# Designing an antibody Fv against a folate-pathway pyrophosphokinase

How can an antibody grip a surface that mixes acids with oily side chains? At this site, glutamates and aspartates lie among leucine, phenylalanine and tyrosine. A binder that covers it displaces water from charged groups, a cost it must recover through charge pairing, hydrogen bonds and nonpolar contact.

The target is 2-amino-4-hydroxy-6-hydroxymethyldihydropteridine pyrophosphokinase from Bacteroidota, possibly a single domain of the protein. All structures and binding changes here come from computer predictions, with none measured at the bench.

Target sequence: MNTAIVMLGSNYNKEDNIEIAKAKLNEYFEILRESSLMHTEPIGQKYKTKFLNQAVQLFSDESARDTIRHFKNIENDLGRSAQTNIAGVVPIDIDLIFWNGKQKRSDYDKYDFVKQCVDEIIDRSKFKIQD

Starting Fv: VH: EVQLVESGGGLVQPGGSLRLSCAASGFTVSDSLMSWVRQAPGKGLEWVASIRAGYDTTDYADSVKGRFTISADTSKNTAYLQMNSLRAEDTAVYYCARVGEPFGPLDLWGQGTLVTVSS VL: DIQMTQSPSSLSASVGDRVTITCRASQDIESKLAWYQQKPGKAPKLLIYSASSLQSGVPSRFSGSGSGTDFTLTISSLQPEDFATYYCQQKYRRLFTFGQGTKVEIK

Computed backbone of the complex, before any changes:
């Protein structure tokens, strides 16, 4: 059984798309914990609309590669395309932050909102960060 | 010495309630995914509900949603199935089982407790 | 919903026979399948997990094979203690589904 911490982010139909993404994740994975929702300003000049973000903790019985494949499929199902990318529209992003306690993205160190959301889950679970 | 012991079965009228218990020994329920599986007389196995006791996350079969509640008391190392609004088709032997890895095999079973729902 | 269909519903065989039971999933479940043995009045016992992995303490005459949608349990040389009902089970996603069972009777 593998434990993952994942960040969800959206700047379009934000509340609905986060809820739909969680429902789709829950078809494949057991959602164990969720952070508070967090509004953030867009990073850079490409995106003009504020983001809504949330961390979730999952159990997966699949490999990290196959787990990420499900994330990409969900992103595509919710409307990720070349057209939305050009428009600066993010229906949903699903990013793997930790896998079995190992950090997979530098976002945790870079962005206060990522650290804040993820730390809500780490403080309330049996999840252990590994070197 | 790793075992599960069910209790709480019996005879009940339609519309009634029962609570089943599943006492675990030799392992920690709070570290486990626990499940209830039932078997009607002369019939096959039917999954009923599961709980990840350490996180209190649950899943239910459609046939029991809204009527049954799975729970755990980690201080007693025990899982429970609260069965409400019982119907004749709920008559079965109810097994408690531990869900193993990988891919959810039921690697430990109790001996079952009989629930009979009859007028 | 993932449905599991076992075949046959029952069979009769002699001690020493090779017995084959099949299980078909309504969609691709990879190798996420388990097999159980149940004797009358007893709880089920896990035989095979992950389609082909033998559970500890199970005799080596039991084997499992298959992936995707089609799975097979084989008893290479049937013994008197092997007459029982056999179930397959999947947990590809969050929910569990069992096959309807196969009763193995000894002639």

Numbering runs sequentially along each chain rather than following an antibody scheme. Binder residues are marked heavy or light, and all others belong to the target. Each mutant is made from the running best and compared with it, beginning with the starting Fv.

## Heavy Arg52Tyr / light Arg93Tyr

Q: What happens when tyrosines replace arginines in CDR-H2 and CDR-L3?

A: Predicted binding is reduced. In the starting design, heavy Arg52 forms a salt bridge with the target's Glu30 and rests against Phe59. Light Arg93 pairs with Glu27 and hydrogen-bonds to Tyr28. The mutant cannot be placed with confidence, so its contacts are unknown. Neutral tyrosine cannot form salt bridges, a plausible cause, though neither mutation can be blamed individually. Both arginines stay.

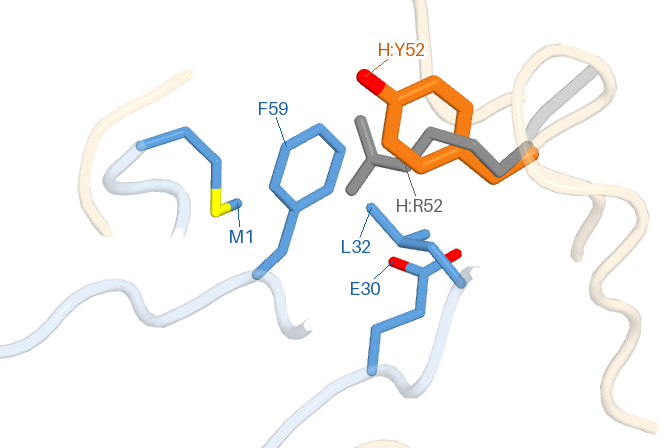
Heavy Arg52Tyr, laid onto the earlier pose near Met1, Glu30, Leu32 and Phe59, with the old side chain gray, the new one orange and target residues blue. Throughout, dashed lines are the polar contacts of just the one model drawn; a bond that most other predictions lack is treated as absent in the text.

## Heavy Phe103Asp

Q: How does the design respond to an acid in place of this CDR-H3 ring?

A: Predicted affinity falls. Heavy Phe103 lies against the target's Asp61, and the mutant has no reliable pose. In this setting, aspartate may give up useful surface while bringing negative charges together. The starting design remains the running best.

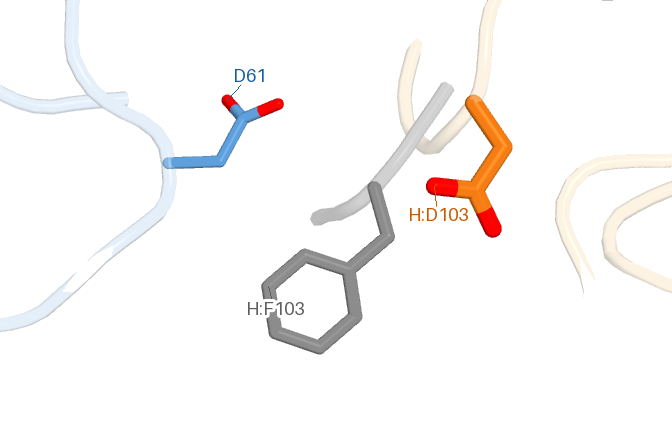
Heavy Phe103Asp beside the target's Asp61.

## Heavy Tyr55Phe/Thr57Ala

Q: What follows from removing these hydroxyl groups from CDR-H2?

A: Predicted binding is reduced. Heavy Tyr55 covers the target's Leu32, Arg33 and Phe59, while heavy Thr57 touches Leu32 and hydrogen-bonds to Glu30. Alanine cannot make that side-chain bond and offers less surface, but with an uncertain pose and paired mutations, the cause is unresolved. Neither is kept.

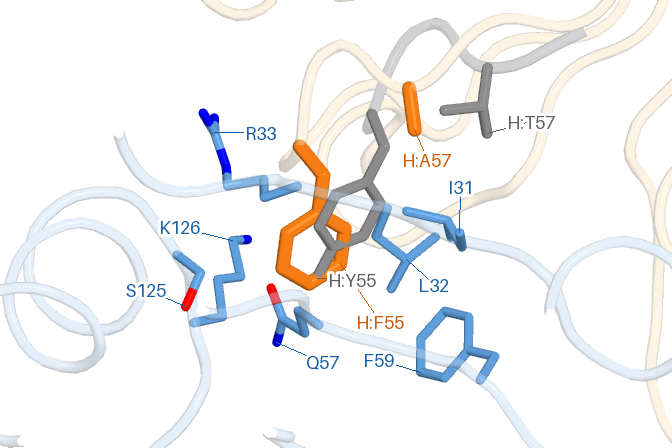
Heavy Tyr55Phe/Thr57Ala with target residues including Ile31, Leu32, Arg33 and Phe59.

## Heavy Glu101Ser / light Arg93Lys

Q: What comes of a serine in CDR-H3 together with a lysine in CDR-L3?

A: Predicted binding is improved. Heavy Glu101 touched the target's Met1 and hydrogen-bonded to its backbone, whereas the serine bonds to Asp61. Light Lys93 keeps the salt bridge to Glu27 and the packing on Tyr28, but lacks the arginine's hydrogen bond to that ring's residue.

Nearby, the backbone of heavy Phe103 gains a hydrogen bond to Asp61, light Tyr92 settles against Tyr28, and light Arg94 reaches Glu27. Heavy Thr57 loses its bond to Glu30, and heavy Arg52 stops packing there. Removing an acid near an acidic surface may help, but the credit belongs to the pair. This mutant becomes the running best.

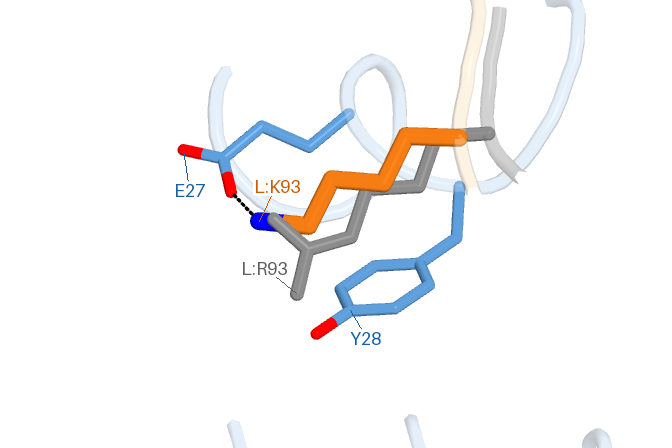
Light Arg93Lys with the target's Glu27 and Tyr28.

## Heavy Pro102His

Q: What does exchanging the CDR-H3 proline for histidine do?

A: Predicted affinity falls sharply. Heavy Pro102 only grazes the target's Asp61, and the mutant yields no dependable pose, so contacts explain little. Proline restricts the backbone and may hold its neighbors in position to meet Asp61. It is retained.

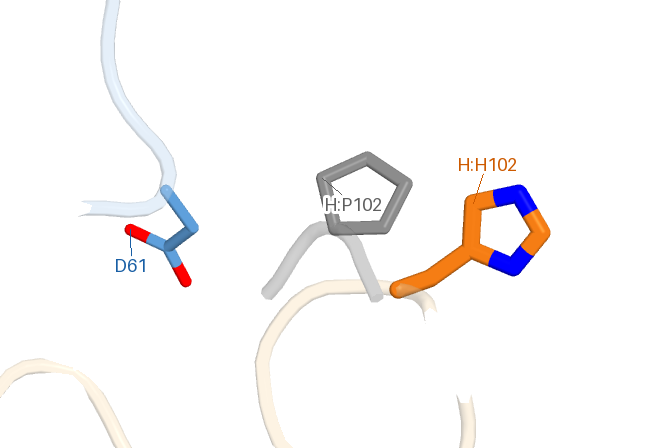
Heavy Pro102His near the target's Asp61.

## Heavy Phe103Leu

Q: How does leucine compare with phenylalanine in CDR-H3?

A: Predicted binding is greatly reduced. In the running best, heavy Phe103 both packs against the target's Asp61 and hydrogen-bonds to it through the backbone. The leucine mutant's placement is uncertain. Being hydrophobic is apparently not enough here, and a branched side chain may support this loop arrangement less well than a flat ring. The mutation is dropped.

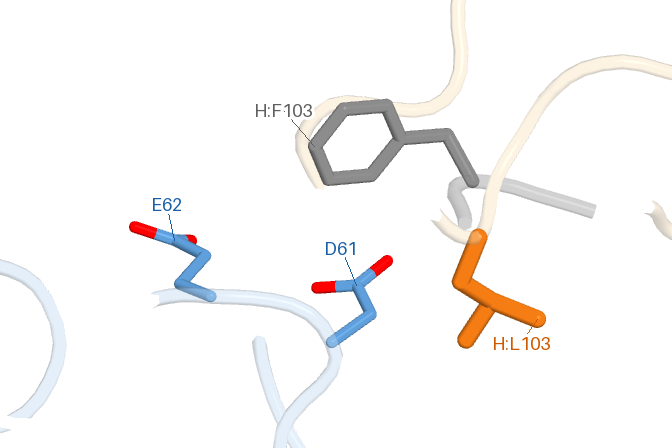
Heavy Phe103Leu with the target's Asp61 and Glu62.

## Heavy Phe103Tyr

Q: What is the effect of adding a hydroxyl to the same ring?

A: Predicted affinity falls, though less than with leucine. Heavy Tyr103 preserves the packing and backbone hydrogen bond with the target's Asp61, and heavy Arg52 regains packing on Glu30. These contacts do not account for the decline. The running best keeps phenylalanine.

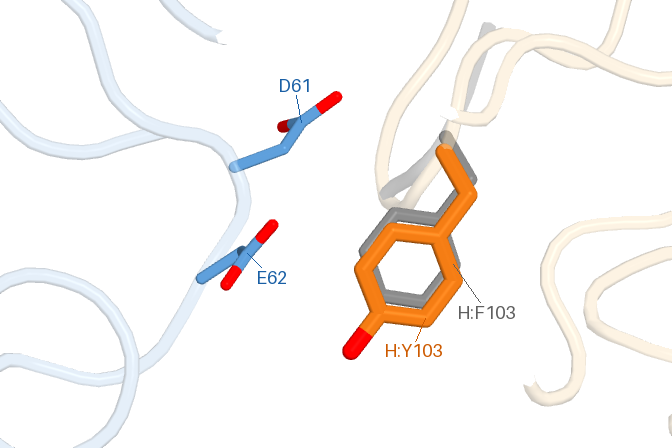
Heavy Phe103Tyr with the target's Asp61 and Glu62.

## Heavy Tyr55Arg

Q: How does a positive charge fare at this CDR-H2 position?

A: Predicted binding is reduced by a wide margin. Heavy Tyr55 lies on the target's Leu32, Arg33 and Phe59, and no trustworthy pose emerges with arginine. Although the site is acidic overall, this patch is largely nonpolar and has a positive charge of its own, which probably suits a neutral ring better. Tyrosine stays.

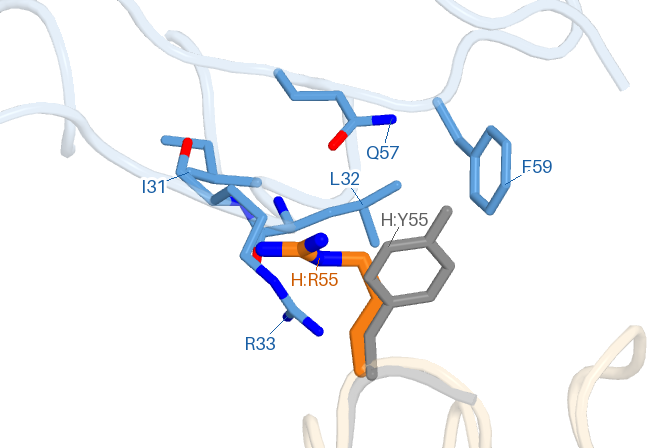
Heavy Tyr55Arg, laid onto the earlier pose near the target's Leu32, Arg33 and Phe59.

## Light Lys93Met

Q: What happens when this CDR-L3 lysine gives way to an uncharged chain of similar length?

A: Predicted affinity falls. Light Met93 still packs against the target's Glu27 and Tyr28, but the salt bridge to Glu27 is gone. Since the packing survives, this comparison suggests that the charge itself contributes. Lysine is retained.

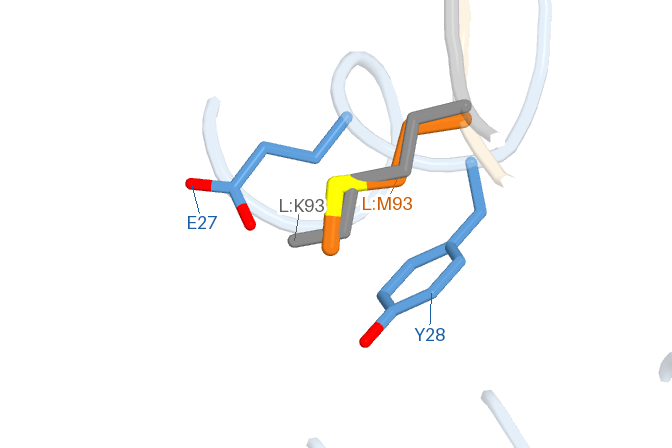
Light Lys93Met with the target's Glu27 and Tyr28.

## Heavy Thr57Leu / light Arg94Lys

Q: What results from a leucine in CDR-H2 combined with an arginine-to-lysine exchange in CDR-L3?

A: Predicted affinity rises. Heavy Thr57 had only slight contact with the target's Glu30, Ile31 and Leu32. Leucine packs against Glu30, Leu32 and Phe59, as suits a larger nonpolar group on this patch.

Light Arg94 already hydrogen-bonded to Asn26 and the Phe29 backbone. Lysine keeps those bonds, adds one to the Asn26 backbone and pairs its own backbone with that of Glu27. Its packing shifts from Glu30 toward Tyr28 and Phe29.

Elsewhere, heavy Arg52 gains a salt bridge to Asp61, and both it and heavy Tyr55 reach Met1. Heavy Tyr55 leaves Arg33, while heavy Ser101 and the heavy Phe103 backbone lose their earlier hydrogen bonds to Asp61. This comparison cannot divide the gain between the mutations, and both enter the running best.

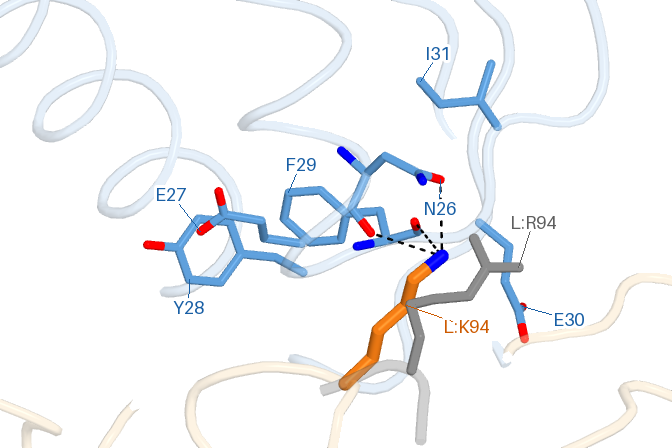
Light Arg94Lys beside the target's stretch from Asn26 to Ile31.

## Light Tyr92Glu/Lys94Leu

Q: How does CDR-L3 respond to an acid at one position and a leucine at another?

A: Predicted binding is greatly reduced. Light Tyr92 packs on the target's Tyr28 and His70 and hydrogen-bonds to Asn73, while light Lys94 bonds along the stretch from Asn26 to Phe29. The mutant's pose is unreliable. Glutamate removes the ring and leucine removes the hydrogen-bonding amine, so either could be responsible. Both are discarded.

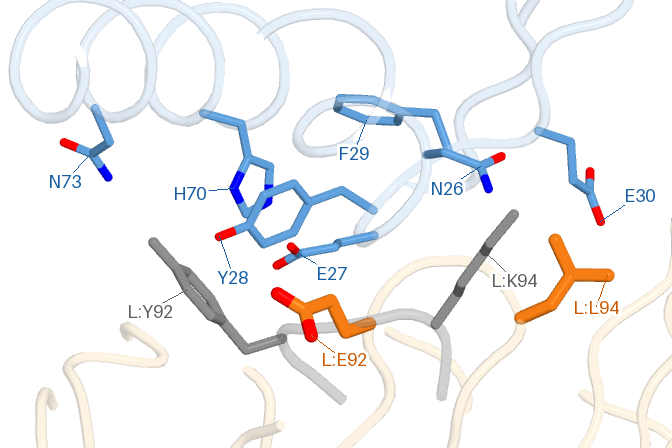
Light Tyr92Glu/Lys94Leu, laid onto the earlier pose near the target's Asn26, Tyr28, Phe29, His70 and Asn73.

## Heavy Phe103Asp

Q: What does aspartate at this CDR-H3 position do in the current running best?

A: Predicted binding is improved. By now heavy Phe103 meets the target's Asp61 only through a backbone-to-backbone hydrogen bond, with no ring packing. Aspartate keeps that bond, although it sits close to the like charges of Glu62 and Asp66.

The contacts do not explain the gain. They do suggest why a mutation that lowered predicted affinity in the starting design is tolerated now: the ring no longer has a contact to lose. Heavy Arg52 may also offset some charge by pairing with Asp61. The mutant becomes the running best.

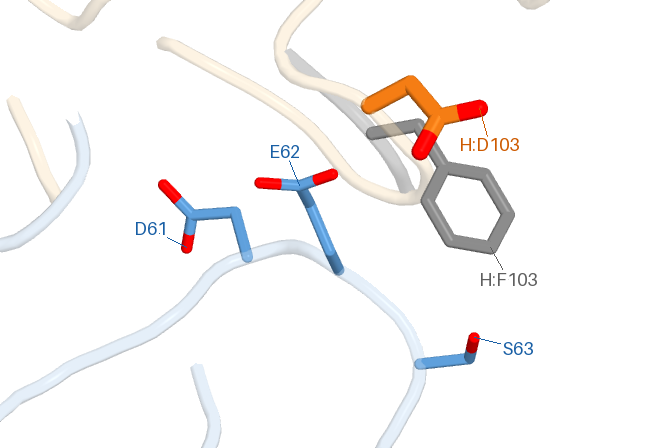
Heavy Phe103Asp with the target's Asp61, Glu62 and Ser63.

## Heavy Leu33Tyr / light Tyr92Val

Q: What follows from enlarging a CDR-H1 side chain while shrinking one in CDR-L3?

A: Predicted affinity falls steeply. Heavy Leu33 only brushes the target's Glu30 and Asp61, while light Tyr92 rests on Tyr28 and His70. The model cannot settle on a pose for the mutant. The new tyrosine might crowd the interface, or valine might leave a gap, and the pairing cannot tell these apart. Neither is carried forward.

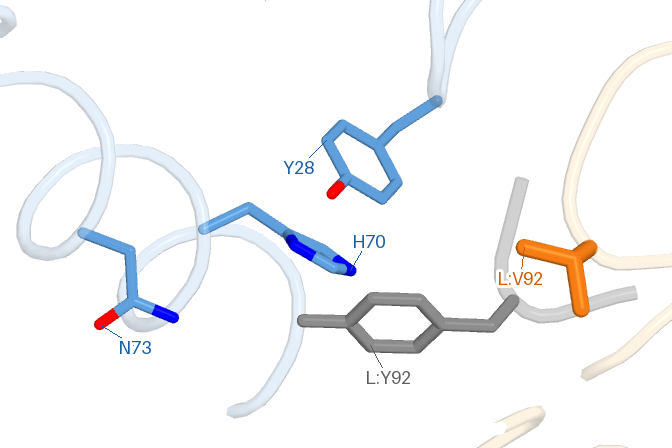
Light Tyr92Val with the target's Tyr28, His70 and Asn73.

## Light Tyr92His

Q: How does histidine compare with tyrosine at this CDR-L3 position?

A: Predicted binding is severely reduced. Light Tyr92 packs against the target's Tyr28 and His70, and the histidine mutant has no convincing pose. This single mutation shows that the position matters in its own right. A smaller, more polar ring probably covers those residues poorly, a reading consistent with the glutamate and valine mutants. Tyrosine remains.

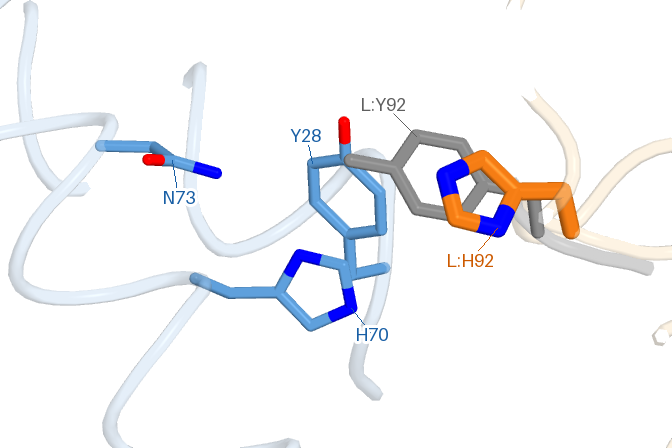
Light Tyr92His with the target's Tyr28, His70 and Asn73.

## Light Lys94Arg

Q: What happens when this CDR-L3 position returns to its starting residue?

A: Predicted affinity falls. Light Arg94 keeps the hydrogen bond to the target's Asn26 and the backbone pairing with Glu27. It loses lysine's bonds to the backbones of Asn26 and Phe29, and its packing moves from Asn26 toward Phe29 and Glu30.

Both side chains are positive, so geometry is the likely difference: a compact amine may fit among backbone carbonyls better than a broad guanidinium group. Lysine is thus favored on its own in this background, and it stays.

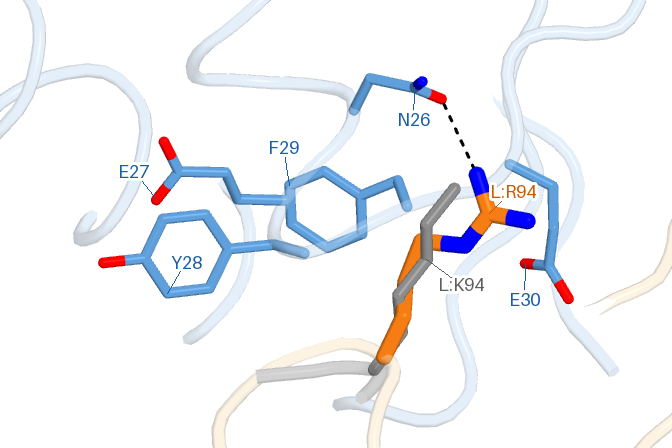
Light Lys94Arg beside the target's stretch from Asn26 to Glu30.

## Light Lys32Arg

Q: What does the same exchange do in CDR-L1?

A: Predicted binding is greatly reduced. Light Lys32 forms salt bridges with the target's Glu62 and Asp66. Arginine keeps the bridge to Glu62 but merely packs against Asp66, and heavy Asp103 loses its backbone bond to Asp61.

Light Glu30 moves away from Glu62 and Asp66, touching Arg69 and hydrogen-bonding to Asn73, yet these apparent benefits do not compensate. The bulkier group seems to disturb the fit around the acidic cluster. Lysine is kept.

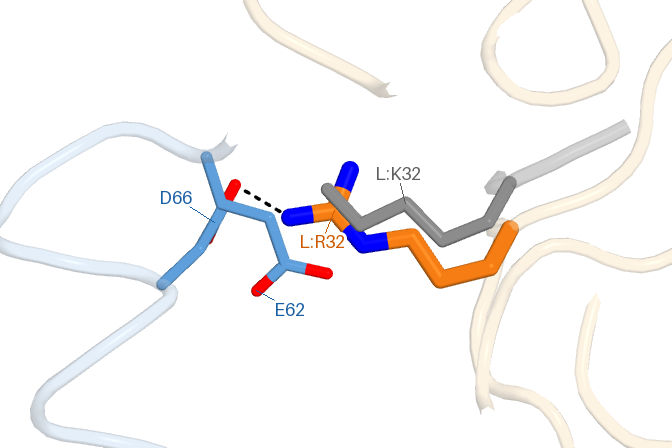
Light Lys32Arg with the target's Glu62 and Asp66.

## Heavy Asp59Thr / light Tyr92Gly

Q: What comes of neutralizing an acid in CDR-H2 while removing a side chain from CDR-L3?

A: Predicted affinity falls sharply. Heavy Asp59 sits near the like charge of the target's Glu30, and light Tyr92 lies on Tyr28 and His70. The mutant cannot be positioned reliably. Threonine could ease repulsion, but glycine removes the ring and loosens the backbone. The histidine result makes loss of tyrosine the likelier cause, though threonine is never tested alone. The running best is unchanged.

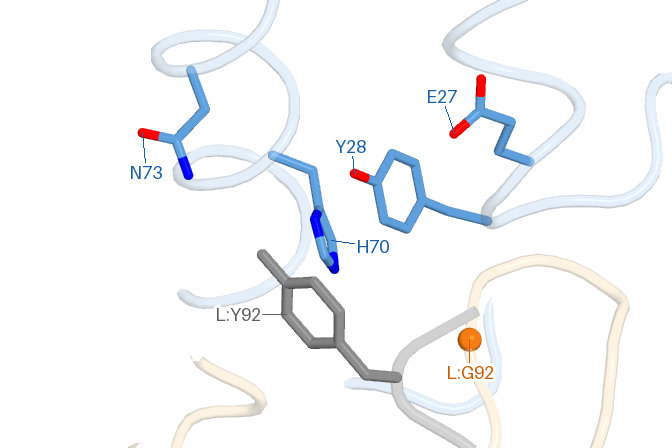
Light Tyr92Gly, laid onto the earlier pose near the target's Glu27, Tyr28, His70 and Asn73.

## The resulting design

The best design overall carries heavy Thr57Leu/Glu101Ser/Phe103Asp and light Arg93Lys/Arg94Lys. Its predicted binding is greatly improved over the start, and its interface is modelled with confidence.

Final Fv: VH: EVQLVESGGGLVQPGGSLRLSCAASGFTVSDSLMSWVRQAPGKGLEWVASIRAGYDLTDYADSVKGRFTISADTSKNTAYLQMNSLRAEDTAVYYCARVGSPDGPLDLWGQGTLVTVSS VL: DIQMTQSPSSLSASVGDRVTITCRASQDIESKLAWYQQKPGKAPKLLIYSASSLQSGVPSRFSGSGSGTDFTLTISSLQPEDFATYYCQQKYKKLFTFGQGTKVEIK

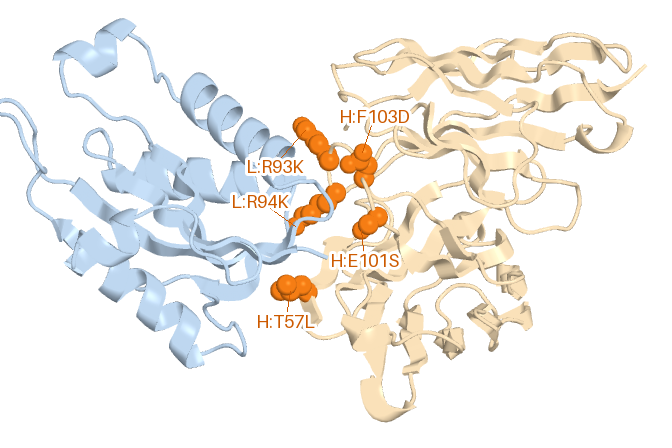
The whole final complex, with the target pale blue, the binder pale orange and side chains that differ from the start as orange spheres.

## What this target wants

The predictions favor positive groups placed precisely against the target's acids. Light Lys32 bridges Glu62 and Asp66, light Lys93 pairs with Glu27, and light Lys94 bonds to Asn26 and the nearby backbone. Heavy Arg52 spans Glu30 and Asp61, and light Lys91 also pairs with Asp61, though neither is tested alone.

Between the charges, they favor rings and nonpolar surface: light Tyr92 on Tyr28 and His70, and heavy Tyr55 on Met1, Leu32 and Phe59. Heavy Leu57 adds packing there, although its gain comes only as part of a pair.

In CDR-H3, they favor keeping heavy Pro102 and a backbone that can reach Asp61. The preferred side chain at heavy 103 depends on context: phenylalanine while the ring packs on Asp61, and aspartate in the later design where it does not.

The predictions argue against arginine at light 32, light 94 or heavy 55, against removing the charge at light 93, and against a smaller residue at light 92. Matching the site's overall charge is not enough, because each side chain also needs the shape and reach to suit its own patch.